# Reading the interface between a minibinder and RelE

The surface covered by this binder combined a short strand near the target's N-terminus with two helices, offering backbone groups, small hydrophobic patches and several charged side chains. It belonged to the addiction module toxin RelE from Bacteroidota.

Target sequence: MSFSISTLPLFDKQAKRLAKKYPSIKNDLAELIEKLADEPEQGTALGNGFYKIRLAIASKGKGKSGGARVITYVKVAHNNVYLTSIFDKSEKSTITDKELEQIFKLVP

The 74-residue minibinder met that surface with its second and third helices.

Starting binder sequence: DAGEMRREVAEIARRLRRLQRKHPGNDSVQFQAALGLVLLMGVMAALRAGKEDEARAVLRIARIFLQDAIDYSQ

Here is the predicted structure of the unmutated complex.
Amino acid sequence: MSFSISTLPLFDKQAKRLAKKYPSIKNDLAELIEKLADEPEQGTALGNGFYKIRLAIASKGKGKSGGARVITYVKVAHNNVYLTSIFDKSEKSTITDKELEQIFKLVP
Amino acid sequence: DAGEMRREVAEIARRLRRLQRKHPGNDSVQFQAALGLVLLMGVMAALRAGKEDEARAVLRIARIFLQDAIDYSQ
């Protein structure tokens, strides 16, 4: 049924900042986490086990698009999904391969 | 069973809140515990809806968040 779900310190800091801006963020993320436990490879594949997931932010209105992006790393051999980074799409348009390389160094 | 799960929800919630109180400046403890608490509300909602398999699945995830928050509090 399910993968183990963990977050990295980088993700925690970024998510805490967004939670101050968007009060619904904790609920939005909990919903995503429940889905990831069963379907770990959601979103757009970025290569090397990384995925980019669009996270609708309920406190921004009705749409699911244009909210935040969550970067995951799926370690299939160990049934682990790591939430590695989150950013507001309005503040950051893309994530680069160099950034993913740095994030990979933080994954246990 | 549902009764046992409700008791475990209460215990995990108490431990998560205690970790938050003891580690106010630790971003990982604070956020992981906050997410854990939201997940526990999801467990209770599933139990109220009679969805015991769903509740059990979500409770397993909440346990992971508790363990991770403990680990980061070290």

All structures and outcomes here were computed with a structural model, so they are plausible predictions that remain unmeasured. Each design was built from the best one so far, the current lead, and compared with it.

## The strand and the charges on the target's helices

The first design carried I64V/F65Y in binder helix 3, where Ile64 had rested on the target's Ser4, and Phe65 on its Thr7 and Ile33. With these mutations, the binder was predicted to bind far less readily. It had no reliable modelled position, and this design alone could not separate the two effects.

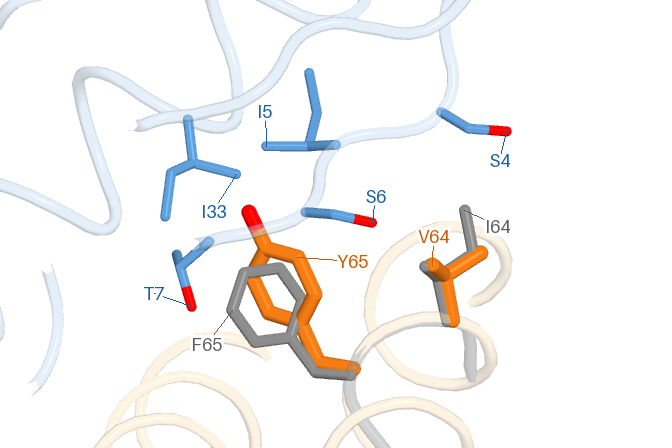
I64V/F65Y laid onto the earlier pose, with old side chains in gray, new ones in orange and target residues, including Ser4, Thr7 and Ile33, in blue. Throughout, dashed lines are the polar contacts of just the one model drawn; the text goes by what most predictions agree on, which may be fewer bonds.

D27F replaced an aspartate in binder helix 2 that had formed a salt bridge with target Lys16. It rendered the binder less potent in the prediction. No dependable pose emerged, but losing a negative charge beside a lysine was a plausible cause.

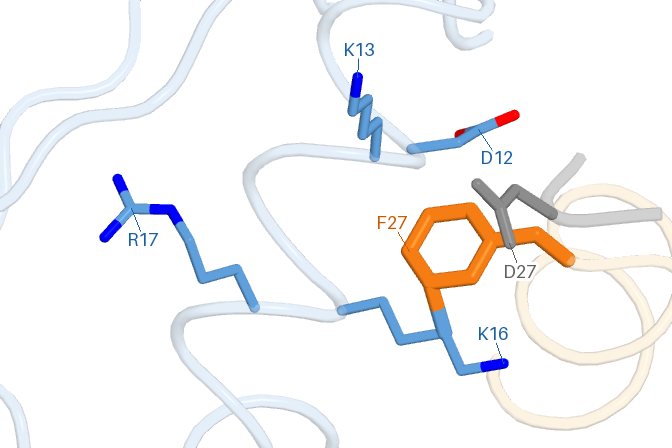
D27F with target Asp12, Lys13, Lys16 and Arg17.

F65I exchanged the binder's ring over target Thr7 and Ile33 for a smaller, branched side chain. Once it was made, the predicted interaction was severely undermined. The model could not place the binder with confidence; isoleucine may have lacked the reach and flat face of phenylalanine.

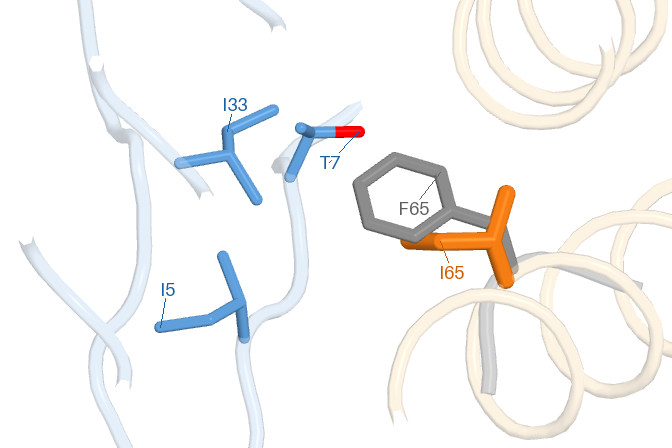
F65I laid onto the earlier pose, with target Ile5, Thr7 and Ile33.

A46R changed an alanine in binder helix 2 that had no consistent contact with RelE. The binder was now predicted to bind far more readily, and this design became the current lead. Its Arg46 formed a salt bridge with target Glu34, while a close approach between that glutamate and binder Glu54 disappeared. The gain probably came from replacing repulsion with attraction.

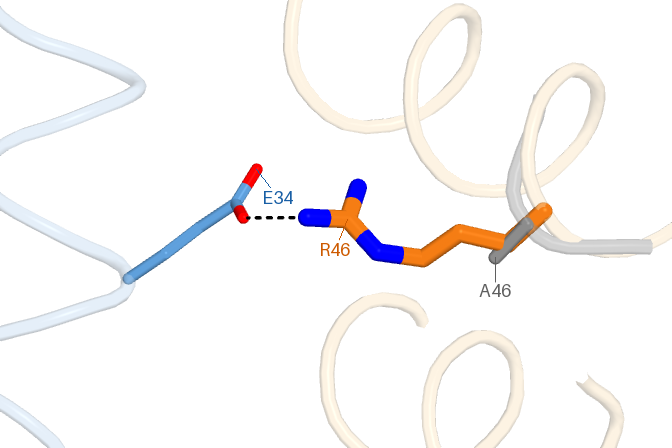
A46R with target Glu34.

## Packing along the binder's two contact helices

With Arg46 carried forward, V58Y altered a valine in binder helix 3 that had leaned against target Glu34. The mutation made the binder far less potent in the model. Its placement was uncertain, though tyrosine may simply have needed more room than the site offered.

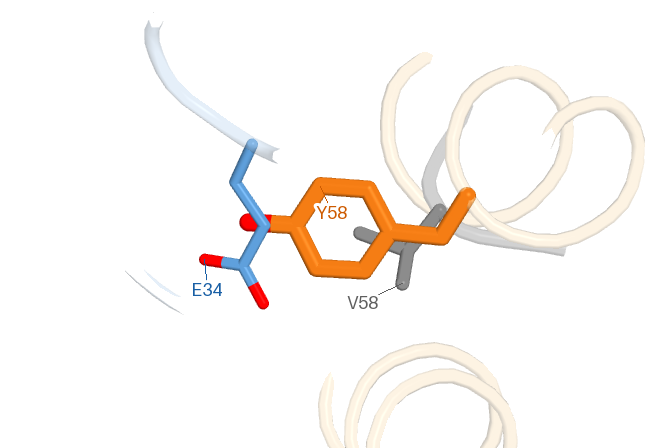
V58Y with target Glu34.

F31Y/L39F enlarged two residues in binder helix 2. Phe31 had touched the target's Asp12, Ala15, Lys16, Lys26 and Leu29, and Leu39 its Ala30 and Glu34. With both changes made, the computed interaction was greatly weakened. No convincing complex remained, and extra bulk at either site could have been responsible.

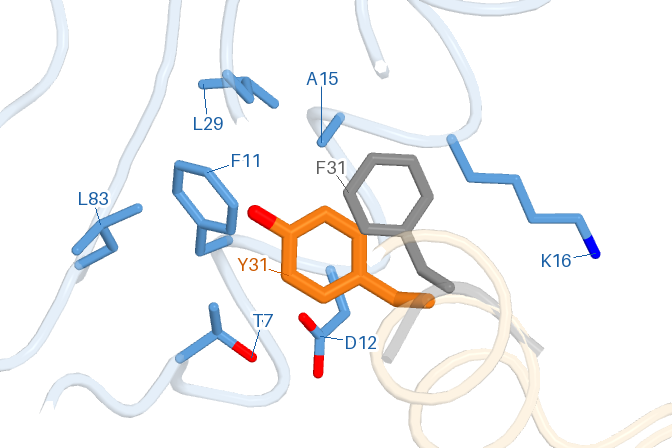
F31Y from F31Y/L39F, laid onto the earlier pose, with target residues including Asp12, Ala15, Lys16 and Leu29.

A57S added a hydroxyl to an alanine in binder helix 3 that lacked any lasting target contact. The binder was expected to bind about as before, and the mutation was not kept. Serine found no regular partner either, which likely explained the indifference.

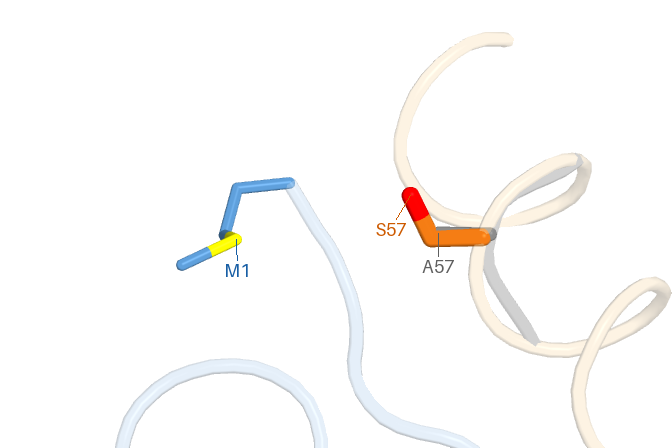
A57S with target Met1.

F65Y then came alone, at the binder phenylalanine that lay against target Ile5, Thr7 and Ile33 in the current lead. It rendered the binder far less potent by prediction. Yet tyrosine kept those contacts and added a hydrogen bond to the backbone of target Ile5, so the contacts did not explain the loss. Perhaps stripping water from the hydroxyl cost more than the new bond repaid.

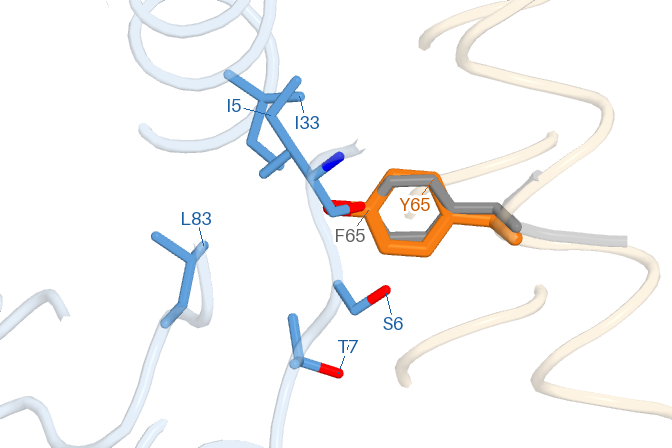
F65Y with target Ile5, Ser6, Thr7, Ile33 and Leu83.

F31I/R60I changed both contact helices. Binder Phe31 had spanned the target's helices, touching residues from Asp12 to Leu29, while binder Arg60 had hydrogen-bonded to the backbone of target Phe3. Once the pair was introduced, the modelled interaction was badly undermined. The binder had no trustworthy pose, and losing the ring, the hydrogen bond or both might have been the cause.

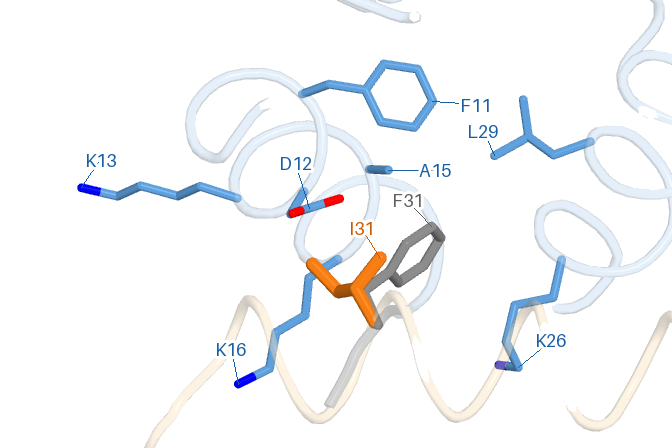
F31I from F31I/R60I, laid onto the earlier pose, with target residues including Ala15, Lys16, Lys26 and Leu29.

S28E/L35M changed binder helix 2, where Ser28 had hydrogen-bonded to target Asp12 and Leu35 had met target Lys26. This design was predicted to bind far less readily, and the model left its position unresolved. A glutamate beside the target's aspartate could have been repulsive, although the methionine's share was unknown.

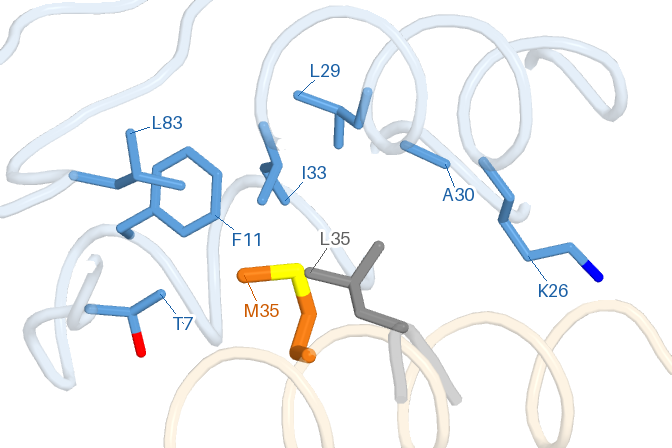
L35M from S28E/L35M, with target residues including Lys26, Leu29, Ala30 and Ile33.

I61L moved the branch point of a side chain in binder helix 3 that had touched target Ala37. It made the binder more potent in the prediction and joined A46R in the current lead. Leucine reached target Ile33 and Glu34 as well as Ala37. Since the two residues are isomers, a better match of shape was the likely reason.

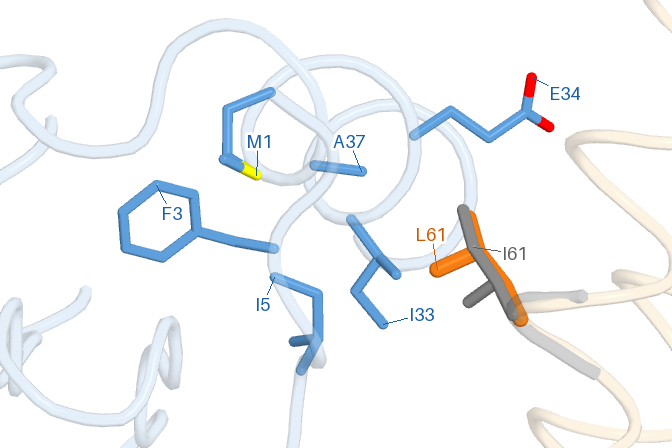
I61L with target residues including Ile33, Glu34 and Ala37.

K22R/F31M came next. Lys22, in binder helix 1, had no regular target contact, while binder Phe31 had lain against target Ala15, Lys16, Lys26 and Leu29. With both mutations in place, the predicted interaction was strengthened, and both passed into the current lead.

Binder Arg22 still had no steady partner, and Met31 settled against target Asp12, Ala15 and Lys16. Elsewhere, the binder's Asp27, Leu35 and Leu39 gained contacts with the target's Lys13, Leu29 and Glu34, respectively. A flexible methionine may have let the helix seat more closely, but neither mutation was tested alone.

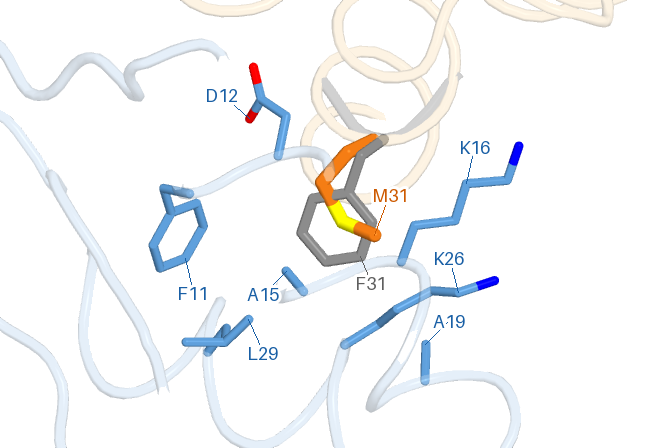
F31M from K22R/F31M, with target residues including Asp12, Ala15 and Lys16.

## Around the target helix from Lys26 to Ala37

R46Q/R60L replaced two binder arginines. Arg46 had paired with target Glu34, and Arg60 had touched target Ser2 and hydrogen-bonded to the backbone of target Phe3. The binder was now expected to bind far less readily. No clear binding arrangement was found, possibly because the salt bridge and backbone bond were given up together, though their separate costs were unknown.

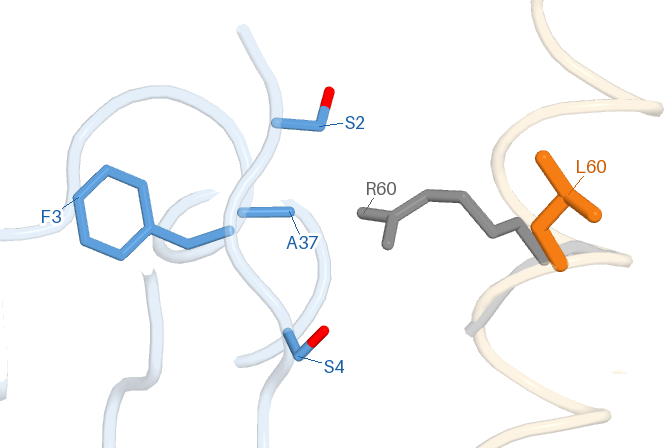
R60L from R46Q/R60L, laid onto the earlier pose, with target Ser2, Phe3, Ser4 and Ala37.

S28M/V58H changed the binder serine bonded to target Asp12 and the valine beside target Glu34. The pair sharply reduced predicted potency. The model could not settle on a pose; both replacements were larger, so crowding at either site was possible, as was a cost from losing the serine's hydroxyl.

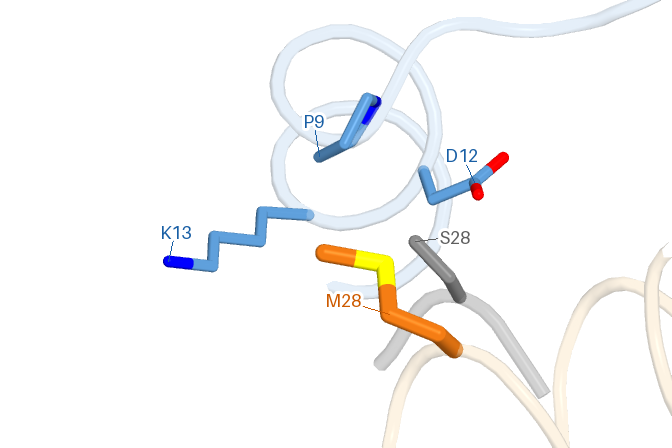
S28M from S28M/V58H, with target Pro9, Asp12 and Lys13.

L61F put a ring in place of the binder leucine, which by then rested on target Glu34 and Ala37. Once it was made, the computed interaction was much weaker. Phenylalanine kept the contact with target Ala37 but traded the target's Glu34 for its Ile5. Together with I61L, this suggested a site that suited leucine's shape more than added hydrophobic bulk.

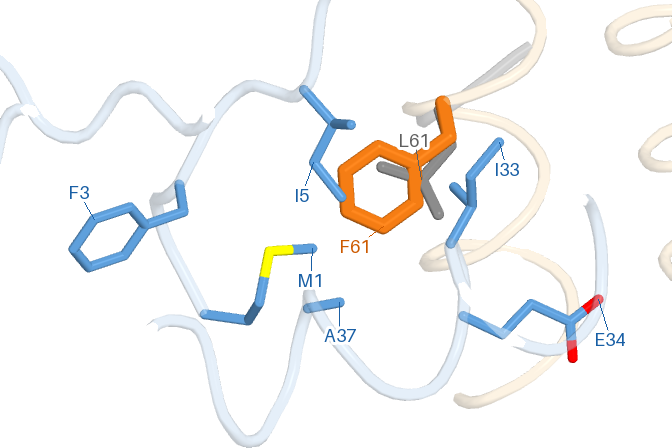
L61F with target residues including Ile5, Glu34 and Ala37.

V38F replaced a valine in binder helix 2 that had sat against target Asn27 and Ala30. With this mutation, the binder was predicted to bind less readily. The ring touched target Lys26 and Asn27, and binder Met31 also reached that lysine, but the contact with target Ala30 was gone. The compact valine probably fitted better over the small alanine.

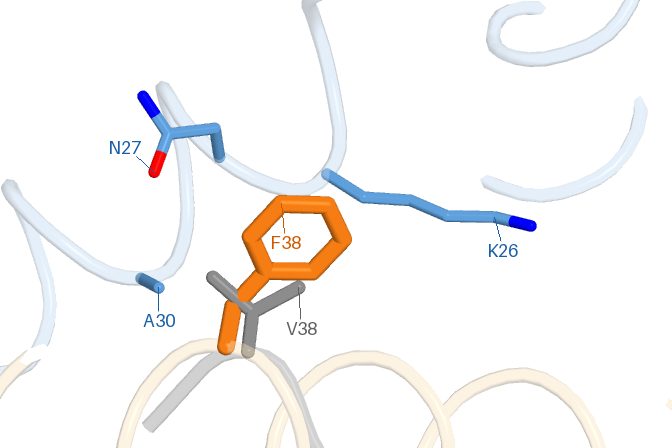
V38F with target Lys26, Asn27 and Ala30.

## The polar patch at target Thr7 and Asp12

S28G removed the binder side chain that had nestled against target Asp12 and hydrogen-bonded to it. It rendered the binder far less potent in the model. Glycine only grazed the aspartate, and although binder Tyr72 gained a hydrogen bond to it, binder Asp27 lost touch with target Lys13 and binder Asp68 lost its bond to target Ser6. The missing hydroxyl and glycine's poor helix-forming tendency may both have contributed.

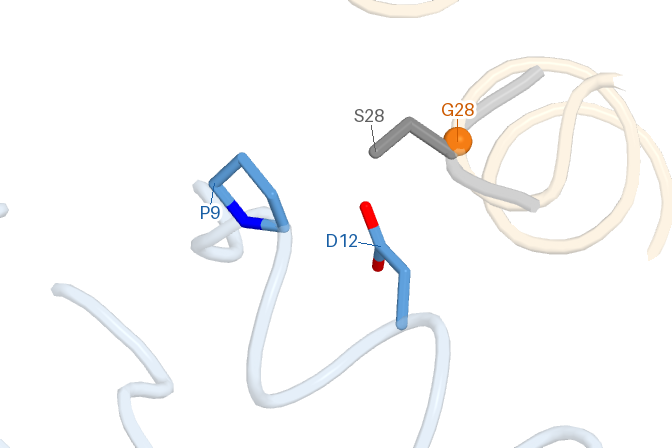
S28G with target Pro9 and Asp12.

Q32Y changed a glutamine in binder helix 2 that had hydrogen-bonded to target Thr7 and Asp12. After this mutation, the predicted interaction was severely undermined. Tyrosine lay against target Ser6 and Thr7 and bonded to that threonine's side chain and backbone, but no longer to the aspartate. Binder Asp27 also lost its packing against target Lys13 and Lys16, as did binder Ser28 against target Asp12. The ring seemed to make its own contacts at its neighbors' expense.

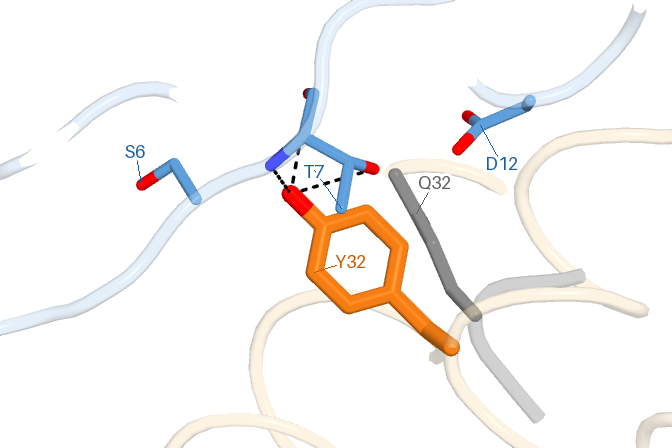
Q32Y with target Ser6, Thr7 and Asp12.

## The interface as a whole

The best design overall carried K22R/F31M/A46R/I61L. It had a confidently modelled interface and was predicted to bind far better than the starting binder.

Final binder sequence: DAGEMRREVAEIARRLRRLQRRHPGNDSVQMQAALGLVLLMGVMARLRAGKEDEARAVLRLARIFLQDAIDYSQ

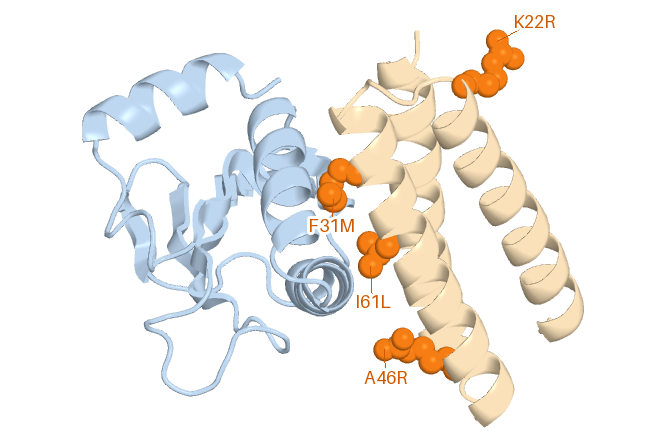
The final complex, with the target in pale blue, the binder in pale orange and side chains that differ from the start as orange spheres.

The predictions favored a binder that answered RelE's charges, with Arg46 opposite target Glu34 and Asp27 opposite target Lys16. Around target Asp12 and Thr7, they favored modestly sized hydrogen-bonding residues, the binder's Ser28 and Gln32. Binder Arg60 and Asp68 supplied hydrogen bonds at and beside the target's strand, though neither contribution was isolated.

For packing, the predictions favored an unsubstituted phenylalanine at binder position 65, leucine at 61, and compact valines at 38 and 58. Methionine at 31 was favored in company with Arg22, while the binder's Leu35, Leu39 and Ile64 made contacts that were probed only in paired mutations.

The changes to avoid, by these predictions, were aromatic rings at binder positions 27, 32, 38, 58 and 61, tyrosine or isoleucine at 65, and glycine at 28. Tyrosines at 32 and 65 both formed new hydrogen bonds and still fared far worse, so the model's preference appeared to be for side chains that matched the local shape and charge while leaving neighboring contacts intact.